# Designing a minibinder for a Pasteurellaceae RepL domain protein

An arginine on one of the target's helices, flanked by polar and glycine-rich loops, was this site's most distinctive residue. The target was a plasmid replication protein RepL domain-containing protein from Pasteurellaceae, and the binder had 82 residues. All structures and binding effects here came from computation, not measurement.

Target: MKQVHYMAKRAKQKGRKEKGSFVGIPKTIVRSPQFRNLNGNETKVFLHLYSNYTGSNNGYLAISYNKAKDYGLSRQTLSSTLKSLEEKGWIEKSRQGGKGVLSLYAVTIEPINEVLKDGLPVHDLKPTATASHKWKFFQPQK

Starting binder: GPLYEYEIYDDLDWDELKEIARKALGGEKIVKMKEIDHDNYYVVLKNGNRYLLREVEKDEDEDPHRAPLLIVYIYELSEDEQ

Predicted complex (target, then binder):
Amino acid sequence: MKQVHYMAKRAKQKGRKEKGSFVGIPKTIVRSPQFRNLNGNETKVFLHLYSNYTGSNNGYLAISYNKAKDYGLSRQTLSSTLKSLEEKGWIEKSRQGGKGVLSLYAVTIEPINEVLKDGLPVHDLKPTATASHKWKFFQPQK
Amino acid sequence: GPLYEYEIYDDLDWDELKEIARKALGGEKIVKMKEIDHDNYYVVLKNGNRYLLREVEKDEDEDPHRAPLLIVYIYELSEDEQ
Repeated sequence: MKQVHYMAKRAKQKGRKEKGSFVGIPKTIVRSPQFRNLNGNETKVFLHLYSNYTGSNNGYLAISYNKAKDYGLSRQTLSSTLKSLEEKGWIEKSRQGGKGVLSLYAVTIEPINEVLKDGLPVHDLKPTATASHKWKFFQPQK
Repeated sequence: GPLYEYEIYDDLDWDELKEIARKALGGEKIVKMKEIDHDNYYVVLKNGNRYLLREVEKDEDEDPHRAPLLIVYIYELSEDEQ
């Protein structure tokens, strides 16, 4: 079957290529009204956070207000964009930043992972077996 | 030199940066604050005084989960300065 051959080929490329790594968003999510309701800044910030997802670190994703210009955004725009992504259900804050550490986030399109450093949890959310997909419950304006 | 210089160890959102600026400038209400260019912010207080805030990233910490150290310089502006 063509799909089986393609999947095996992609799995080998994904695990053994010297190219940069990638993350994939299902077409059904990208084509949803909720995703299409995101503006350019929201899409850029979501992709930046998701680009740091490894498959095992959801809840440990970070983005810095102090480095907003490196992402092509003003501090004010990054601030409002993160709030909007939370309100629209695409991310959750998993740890409040402070004392020299960044706030942490989980994307809602993946399960929340347990992440430990020196045997201690790094974030405040309970790990989950499945993604919450909270974005599905946001109703875009008609 | 600058009127004030601050080391900032925390990662600040917009409202937090405004509040630090307000306190540093004596507690007067900020009626306008906007980013002029990359690292510079124009601030106008209710009393009409105007300031430039310039941020500089001091240390490059390669830990992606640590807040970068910022130095914020505050300069007083006259009517003839922008």

Each round mutated the running best. Mutated residues are the binder's, and the partners they touch are the target's.

## Around target R75

Round 1 tried E55→F, replacing a salt bridge to R75. Once it was introduced, the design became a tighter predicted binder and the running best. F55 lay against R75, while binder D10 formed a salt bridge to that arginine, perhaps making up for the missing charge.

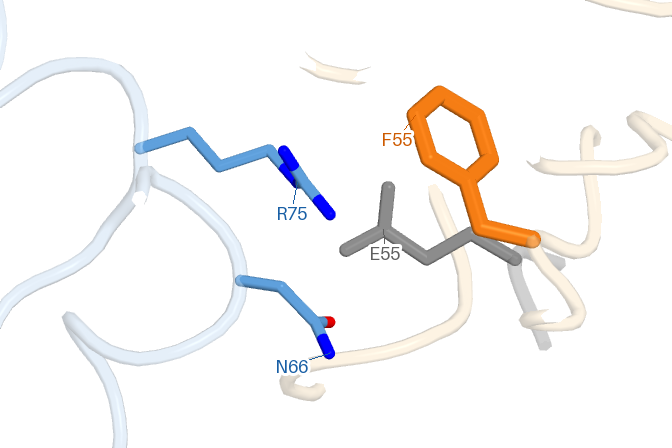
E55→F beside target N66 and R75, with the old side chain gray, the new one orange and target residues blue. Only one of the repeated predictions is pictured each time, with dashes for its possible hydrogen bonds; the text follows the consensus of the predictions, so the two can differ.

Round 2 combined Y9→M, D15→S and F55→K. Y9 had rested on K99 and G100, D15 had paired with K83, and F55 had touched R75. Predicted binding worsened sharply, and no reliable complex emerged. A lysine facing R75 may have been repelled, though it was not tested alone.

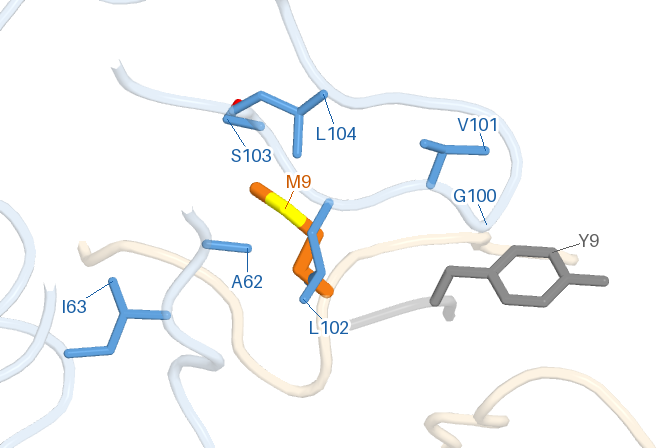
Y9→M, overlaid on the earlier pose, near target A62, I63 and G100–L104.

Round 3 made L17→K, E35→S and L70→V. Both leucines had grazed R75, while E35 had touched S74 and hydrogen-bonded to R75's backbone. The set was predicted to be strongly affinity-reducing. All three replacements only brushed the target. Removing an acid and adding a base near the arginine plausibly hurt.

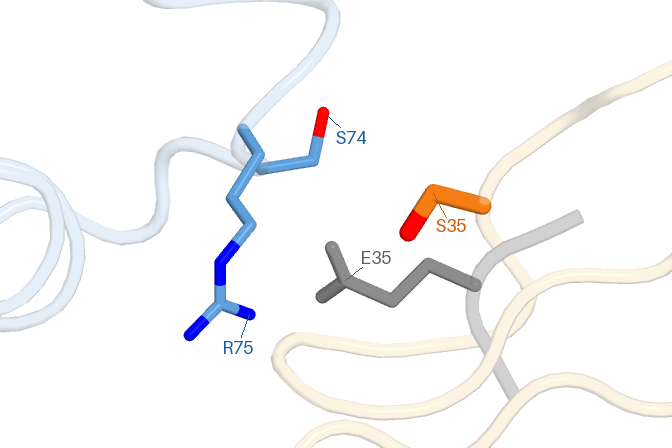
E35→S beside target S74 and R75.

## The target's Y60 patch and nearby loops

Round 4 brought Y9→N, F55→E, E57→V and H65→Y. Y9 had touched K99 and G100, F55 had touched R75, E57 had hydrogen-bonded to N66, and H65 to Y60 and L102. For this variant, predicted affinity rose, and all four mutations were carried forward.

Binder Y65 kept the bonds to the Y60 and L102 backbones and spread over Y60, A62 and L104, a nonpolar patch that probably suited the larger ring. N9 made a backbone hydrogen bond with G100, E55 restored its salt bridge, and V57 had no stable partner. The credit could not be divided.

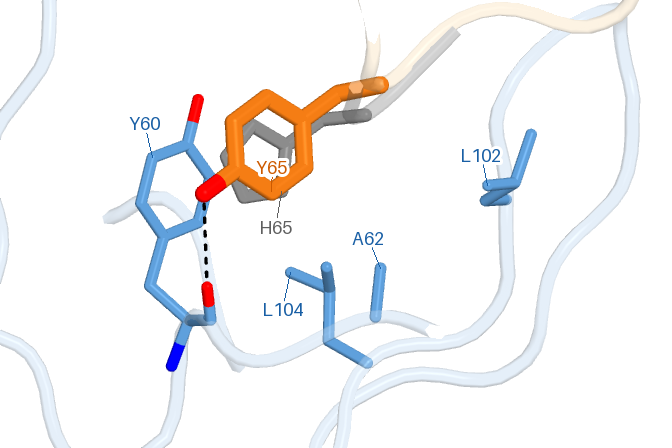
H65→Y among target Y60, A62, L102 and L104.

Round 5 tried D10→E, L12→D and E55→F. D10 had engaged G98–G100, L12's backbone had bonded to R75, and E55 had paired with that arginine. With these in place, the design became a far weaker predicted binder, without a credible placement. The altered loop may no longer have fitted, and round 1's success with F55 did not carry over to this combination.

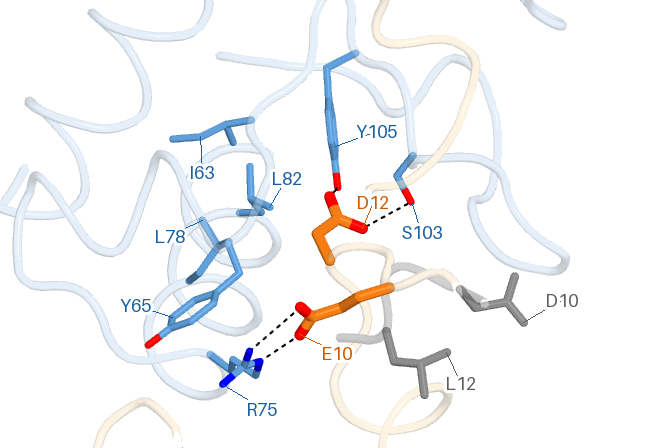
D10→E and L12→D near target I63, Y65, R75 and L78.

Round 6 made only Y65→Q, removing the binder ring that covered Y60, A62 and L104. Modelled binding worsened. Q65 still touched Y60 and gained a hydrogen bond to R95, but lost A62, L104 and the backbone pairing with L102. A new polar bond apparently could not replace the ring's broad contact.

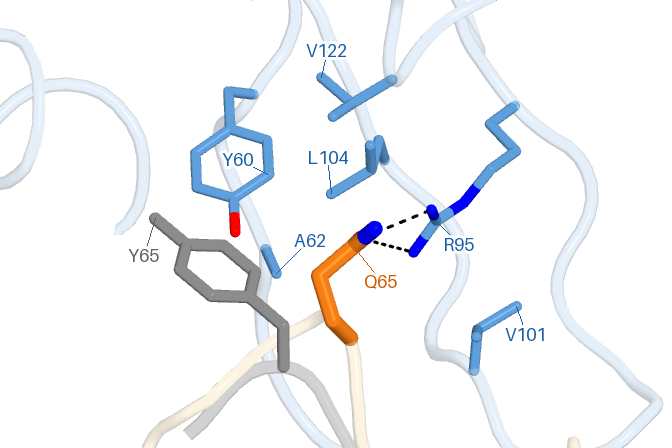
Y65→Q near target Y60, A62, R95 and L104.

## The binder's body and the target's S64–K67 loop

Round 7 introduced I20→V, Y42→L and V56→E, none at a position with lasting target contact. The trio was predicted to be affinity-enhancing and became the running best. The new side chains also stayed off the target, but binder L12 and V57 picked up N66, and binder P68 reached S64. The fold may have settled differently, though the contacts did not directly explain the gain.

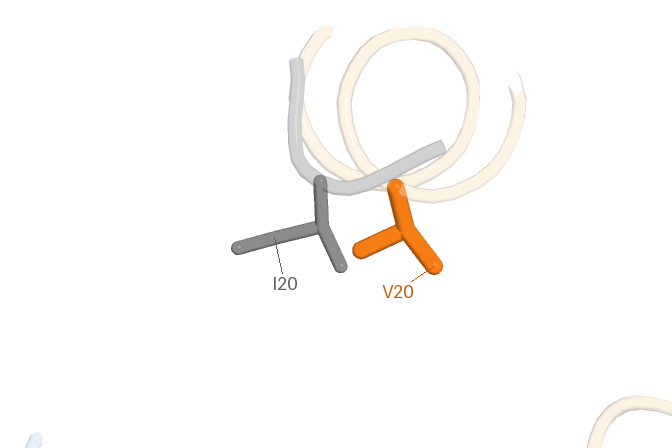
I20→V, with no target residue close enough to draw.

Round 8 tested P68→Q. The proline had nestled against S64, N66 and K67, with its backbone bonded to N66. Predicted affinity stayed about level, so the proline remained. Q68 kept that bond and the K67 contact, suggesting that the proline ring itself was dispensable.

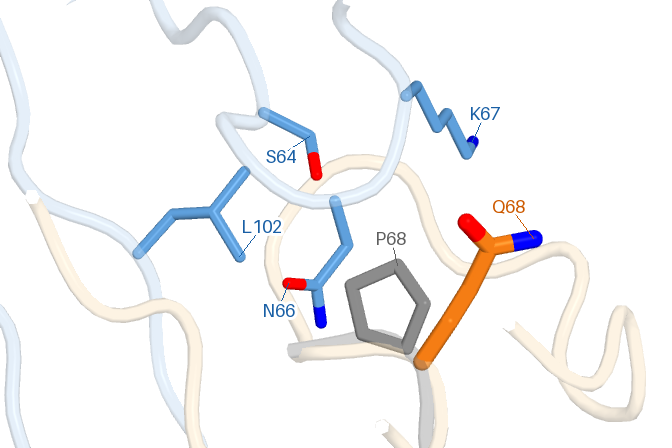
P68→Q beside target S64, N66, K67 and L102.

Round 9 combined D11→E, V57→D, P68→Y and L70→F. D11 had hydrogen-bonded to S64 and the target backbone at Y65 and N66, and the other three had all touched N66. Once these were introduced, the design became a much weaker predicted binder. E11 kept its hydrogen bonds, and D57 paired with K67 but sat near the like-charged target D70. Y68 kept only its backbone bond, F70 touched N66 and R75, and binder Y65 lost its pairing with L102. Crowding and repulsion were both possible causes.

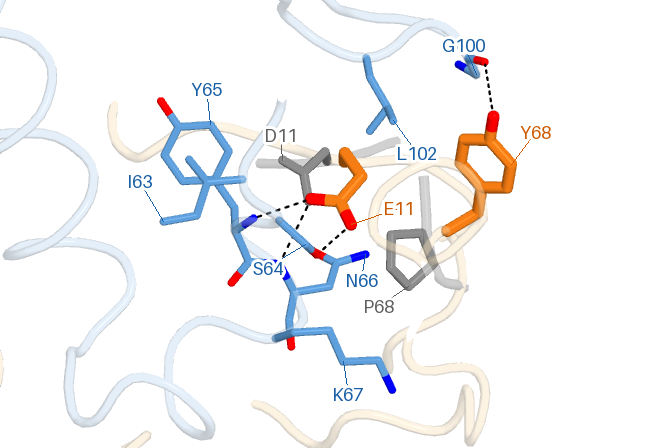
D11→E and P68→Y along target I63–K67, G100 and L102.

Round 10 made L12→F, D13→M and V57→L. L12's backbone had bonded to N66 and R75, D13 had leaned on target Y65, and V57 on N66. Computed binding worsened greatly. F12 met R75, M13 reached L78 and S79, and L57 stayed on N66, but the binder shifted and its D11 lost S64. The extra bulk may have pushed the loop out of register.

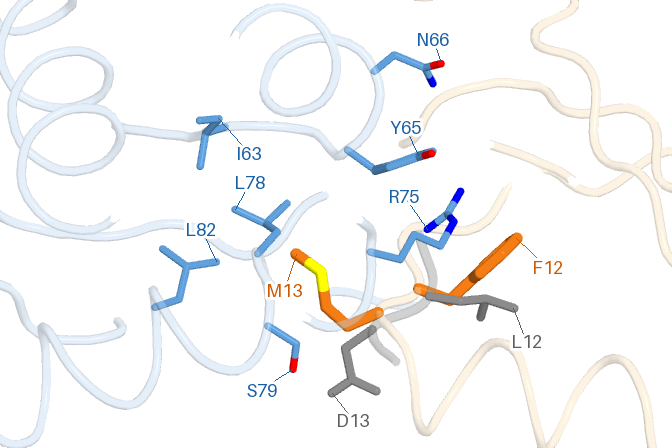
L12→F and D13→M near target Y65, R75, L78 and S79.

Round 11 tried L12→Y, Y65→V, P68→V and L70→I. L12, P68 and L70 had all contacted N66, while binder Y65 had covered the Y60 patch. The combination was predicted to be severely affinity-reducing, leaving no dependable arrangement. Losing the ring probably contributed, in line with round 6.

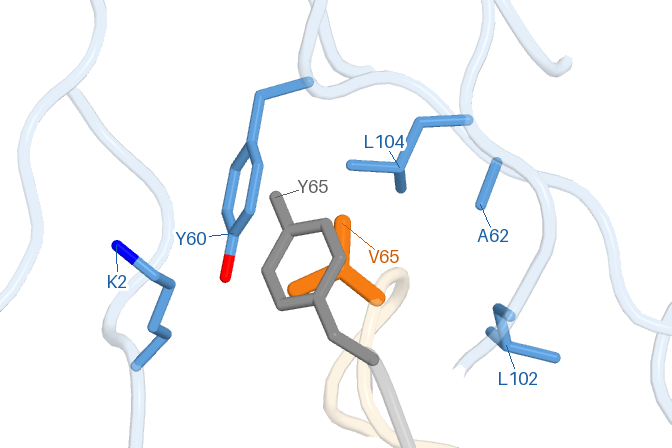
Y65→V near target Y60, A62, L102 and L104.

Round 12 brought D10→S, D13→F and A67→P. D10 had bonded to N66 and G100, D13 had touched target Y65, and A67 had paired backbones with G100. Predicted affinity fell steeply, and the binder's position became uncertain. Proline lacks a backbone NH, so it may have broken the G100 pairing.

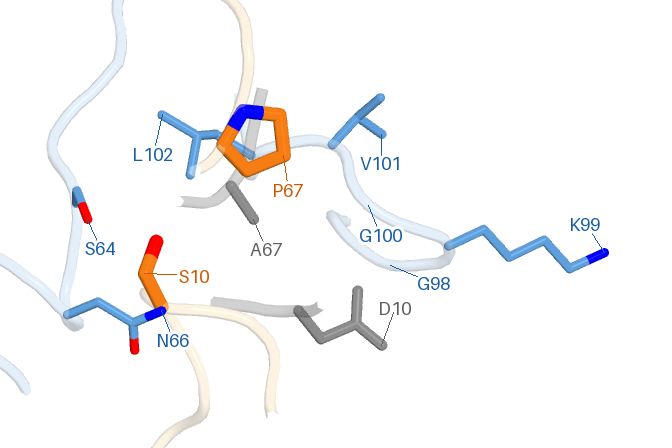
D10→S and A67→P, overlaid on the earlier pose, near target N66 and G98–L102.

Round 13 combined D13→L, Y41→M and P68→E. D13 had rested on target Y65, Y41 had skimmed R75, and P68 had lain along S64, N66 and K67. The result was a far weaker predicted binder with no trustworthy docking. No contacts were available to explain it, but this was another loss involving a hydrophobic replacement for D13.

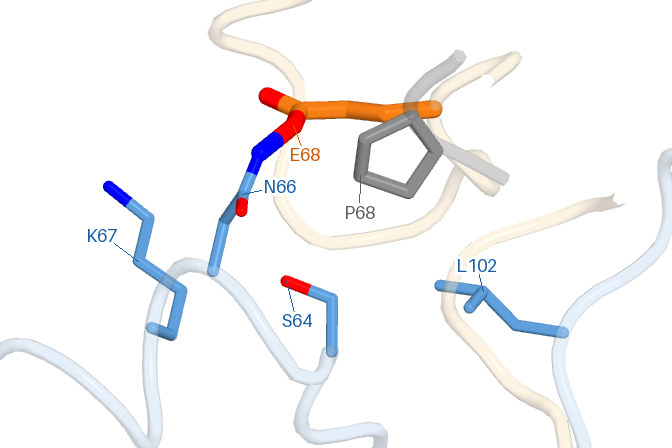
P68→E beside target S64, N66, K67 and L102.

## The target's G98–L102 loop and the rim

Round 14 made D10→A, D59→Q, R66→L and L70→I. D10 had engaged N66, G98 and G100, D59 had formed a salt bridge with K67, R66 had brushed K99–L102, and L70 had touched N66. Predicted binding worsened. Q59 lost steady contact, and the other replacements only grazed the target. Giving up two acids at a basic site likely mattered.

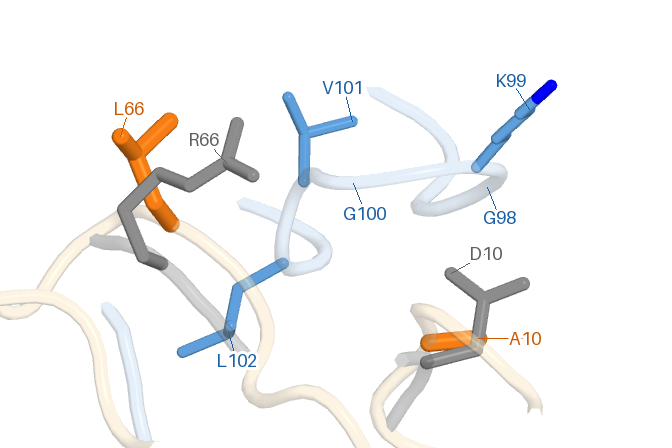
D10→A and R66→L beside target G98–L102.

Round 15 tested E35→K alone, where the glutamate had only skimmed S74. It was predicted to be affinity-reducing. K35 sat loosely by K69 and L73, and binder Y65 lost its hold on Y60. Repulsion from the basic surface may have nudged the whole binder.

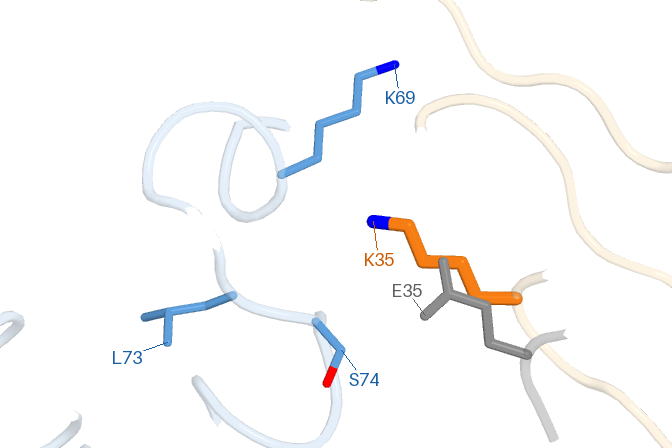
E35→K near target K69, L73 and S74.

Round 16 tried N9→D, D10→Q, W14→T and L70→H. N9 and D10 had bonded to G100, W14 had lain across R75 and Q76, and L70 had touched N66. For this variant, expected affinity fell drastically, and no convincing complex formed. Shrinking the tryptophan while altering the loop may have removed too much support.

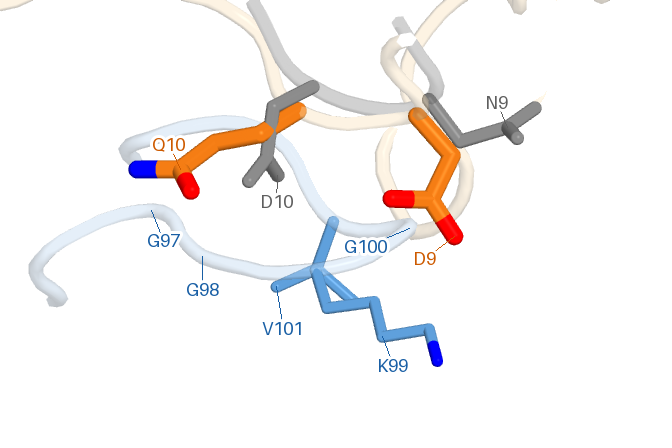
N9→D and D10→Q beside target G97–V101.

Round 17 combined L17→M, E55→F, Y65→F and R66→K. L17 had touched R75, E55 had paired with it, binder Y65 had covered the Y60 patch, and R66 had grazed K99–L102. With these introduced, the design became a weaker predicted binder. M17 and K66 behaved much like their predecessors. F65 still covered the patch but lacked the hydrogen bond to Y60's backbone, and F55 had no stable partner. Either loss could have been responsible.

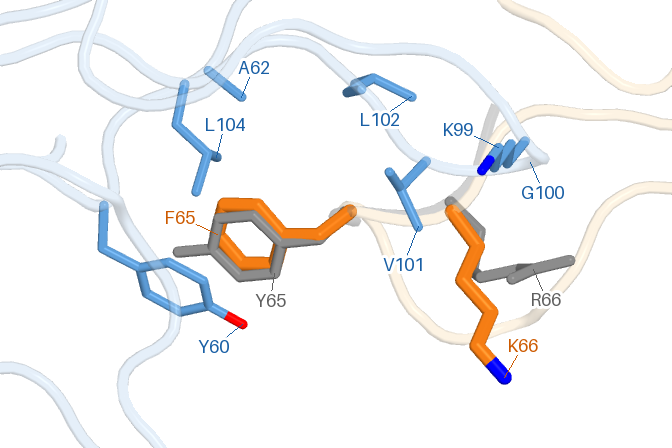
Y65→F and R66→K near target Y60, A62, K99–L102 and L104.

## What this target wants

The overall best came from round 7, carrying Y9→N, I20→V, Y42→L, V56→E, E57→V and H65→Y. Its predicted binding was far better than the starting design's, and its interface was modelled with confidence.

Final binder: GPLYEYEINDDLDWDELKEVARKALGGEKIVKMKEIDHDNYLVVLKNGNRYLLREEVKDEDEDPYRAPLLIVYIYELSEDEQ

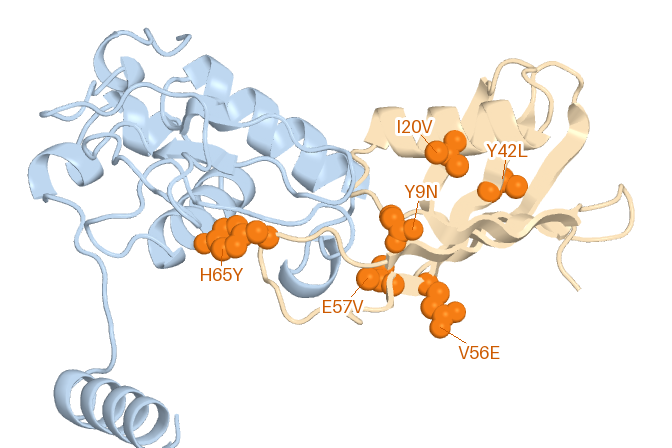
The final complex, with the target pale blue, the binder pale orange and side chains that differ from the start as orange spheres.

The predictions favored an aromatic ring at binder position 65, preferably tyrosine, over target Y60, A62 and L104. They also favored keeping the binder's D10–D11–L12–D13 loop, whose short acids and backbone groups fitted the target's S64–N66 and glycine-rich loops, although its residues were only ever changed alongside others. Binder N9 and A67 paired backbones with target G100, and binder W14 and L17 supplied nonpolar cover for target R75.

Acids at binder positions 39, 55 and 59 complemented target K69, R75 and K67. Position 55 depended on context, since phenylalanine helped when binder D10 took over the salt bridge. Position 68 tolerated glutamine as well as proline.

The predictions argued against lysine at binder position 35 and glutamine at 65. Less certainly, because the mutations came in groups, they disfavored lysine near target R75, aromatics at binder position 12, hydrophobic residues at 13 and proline at 67.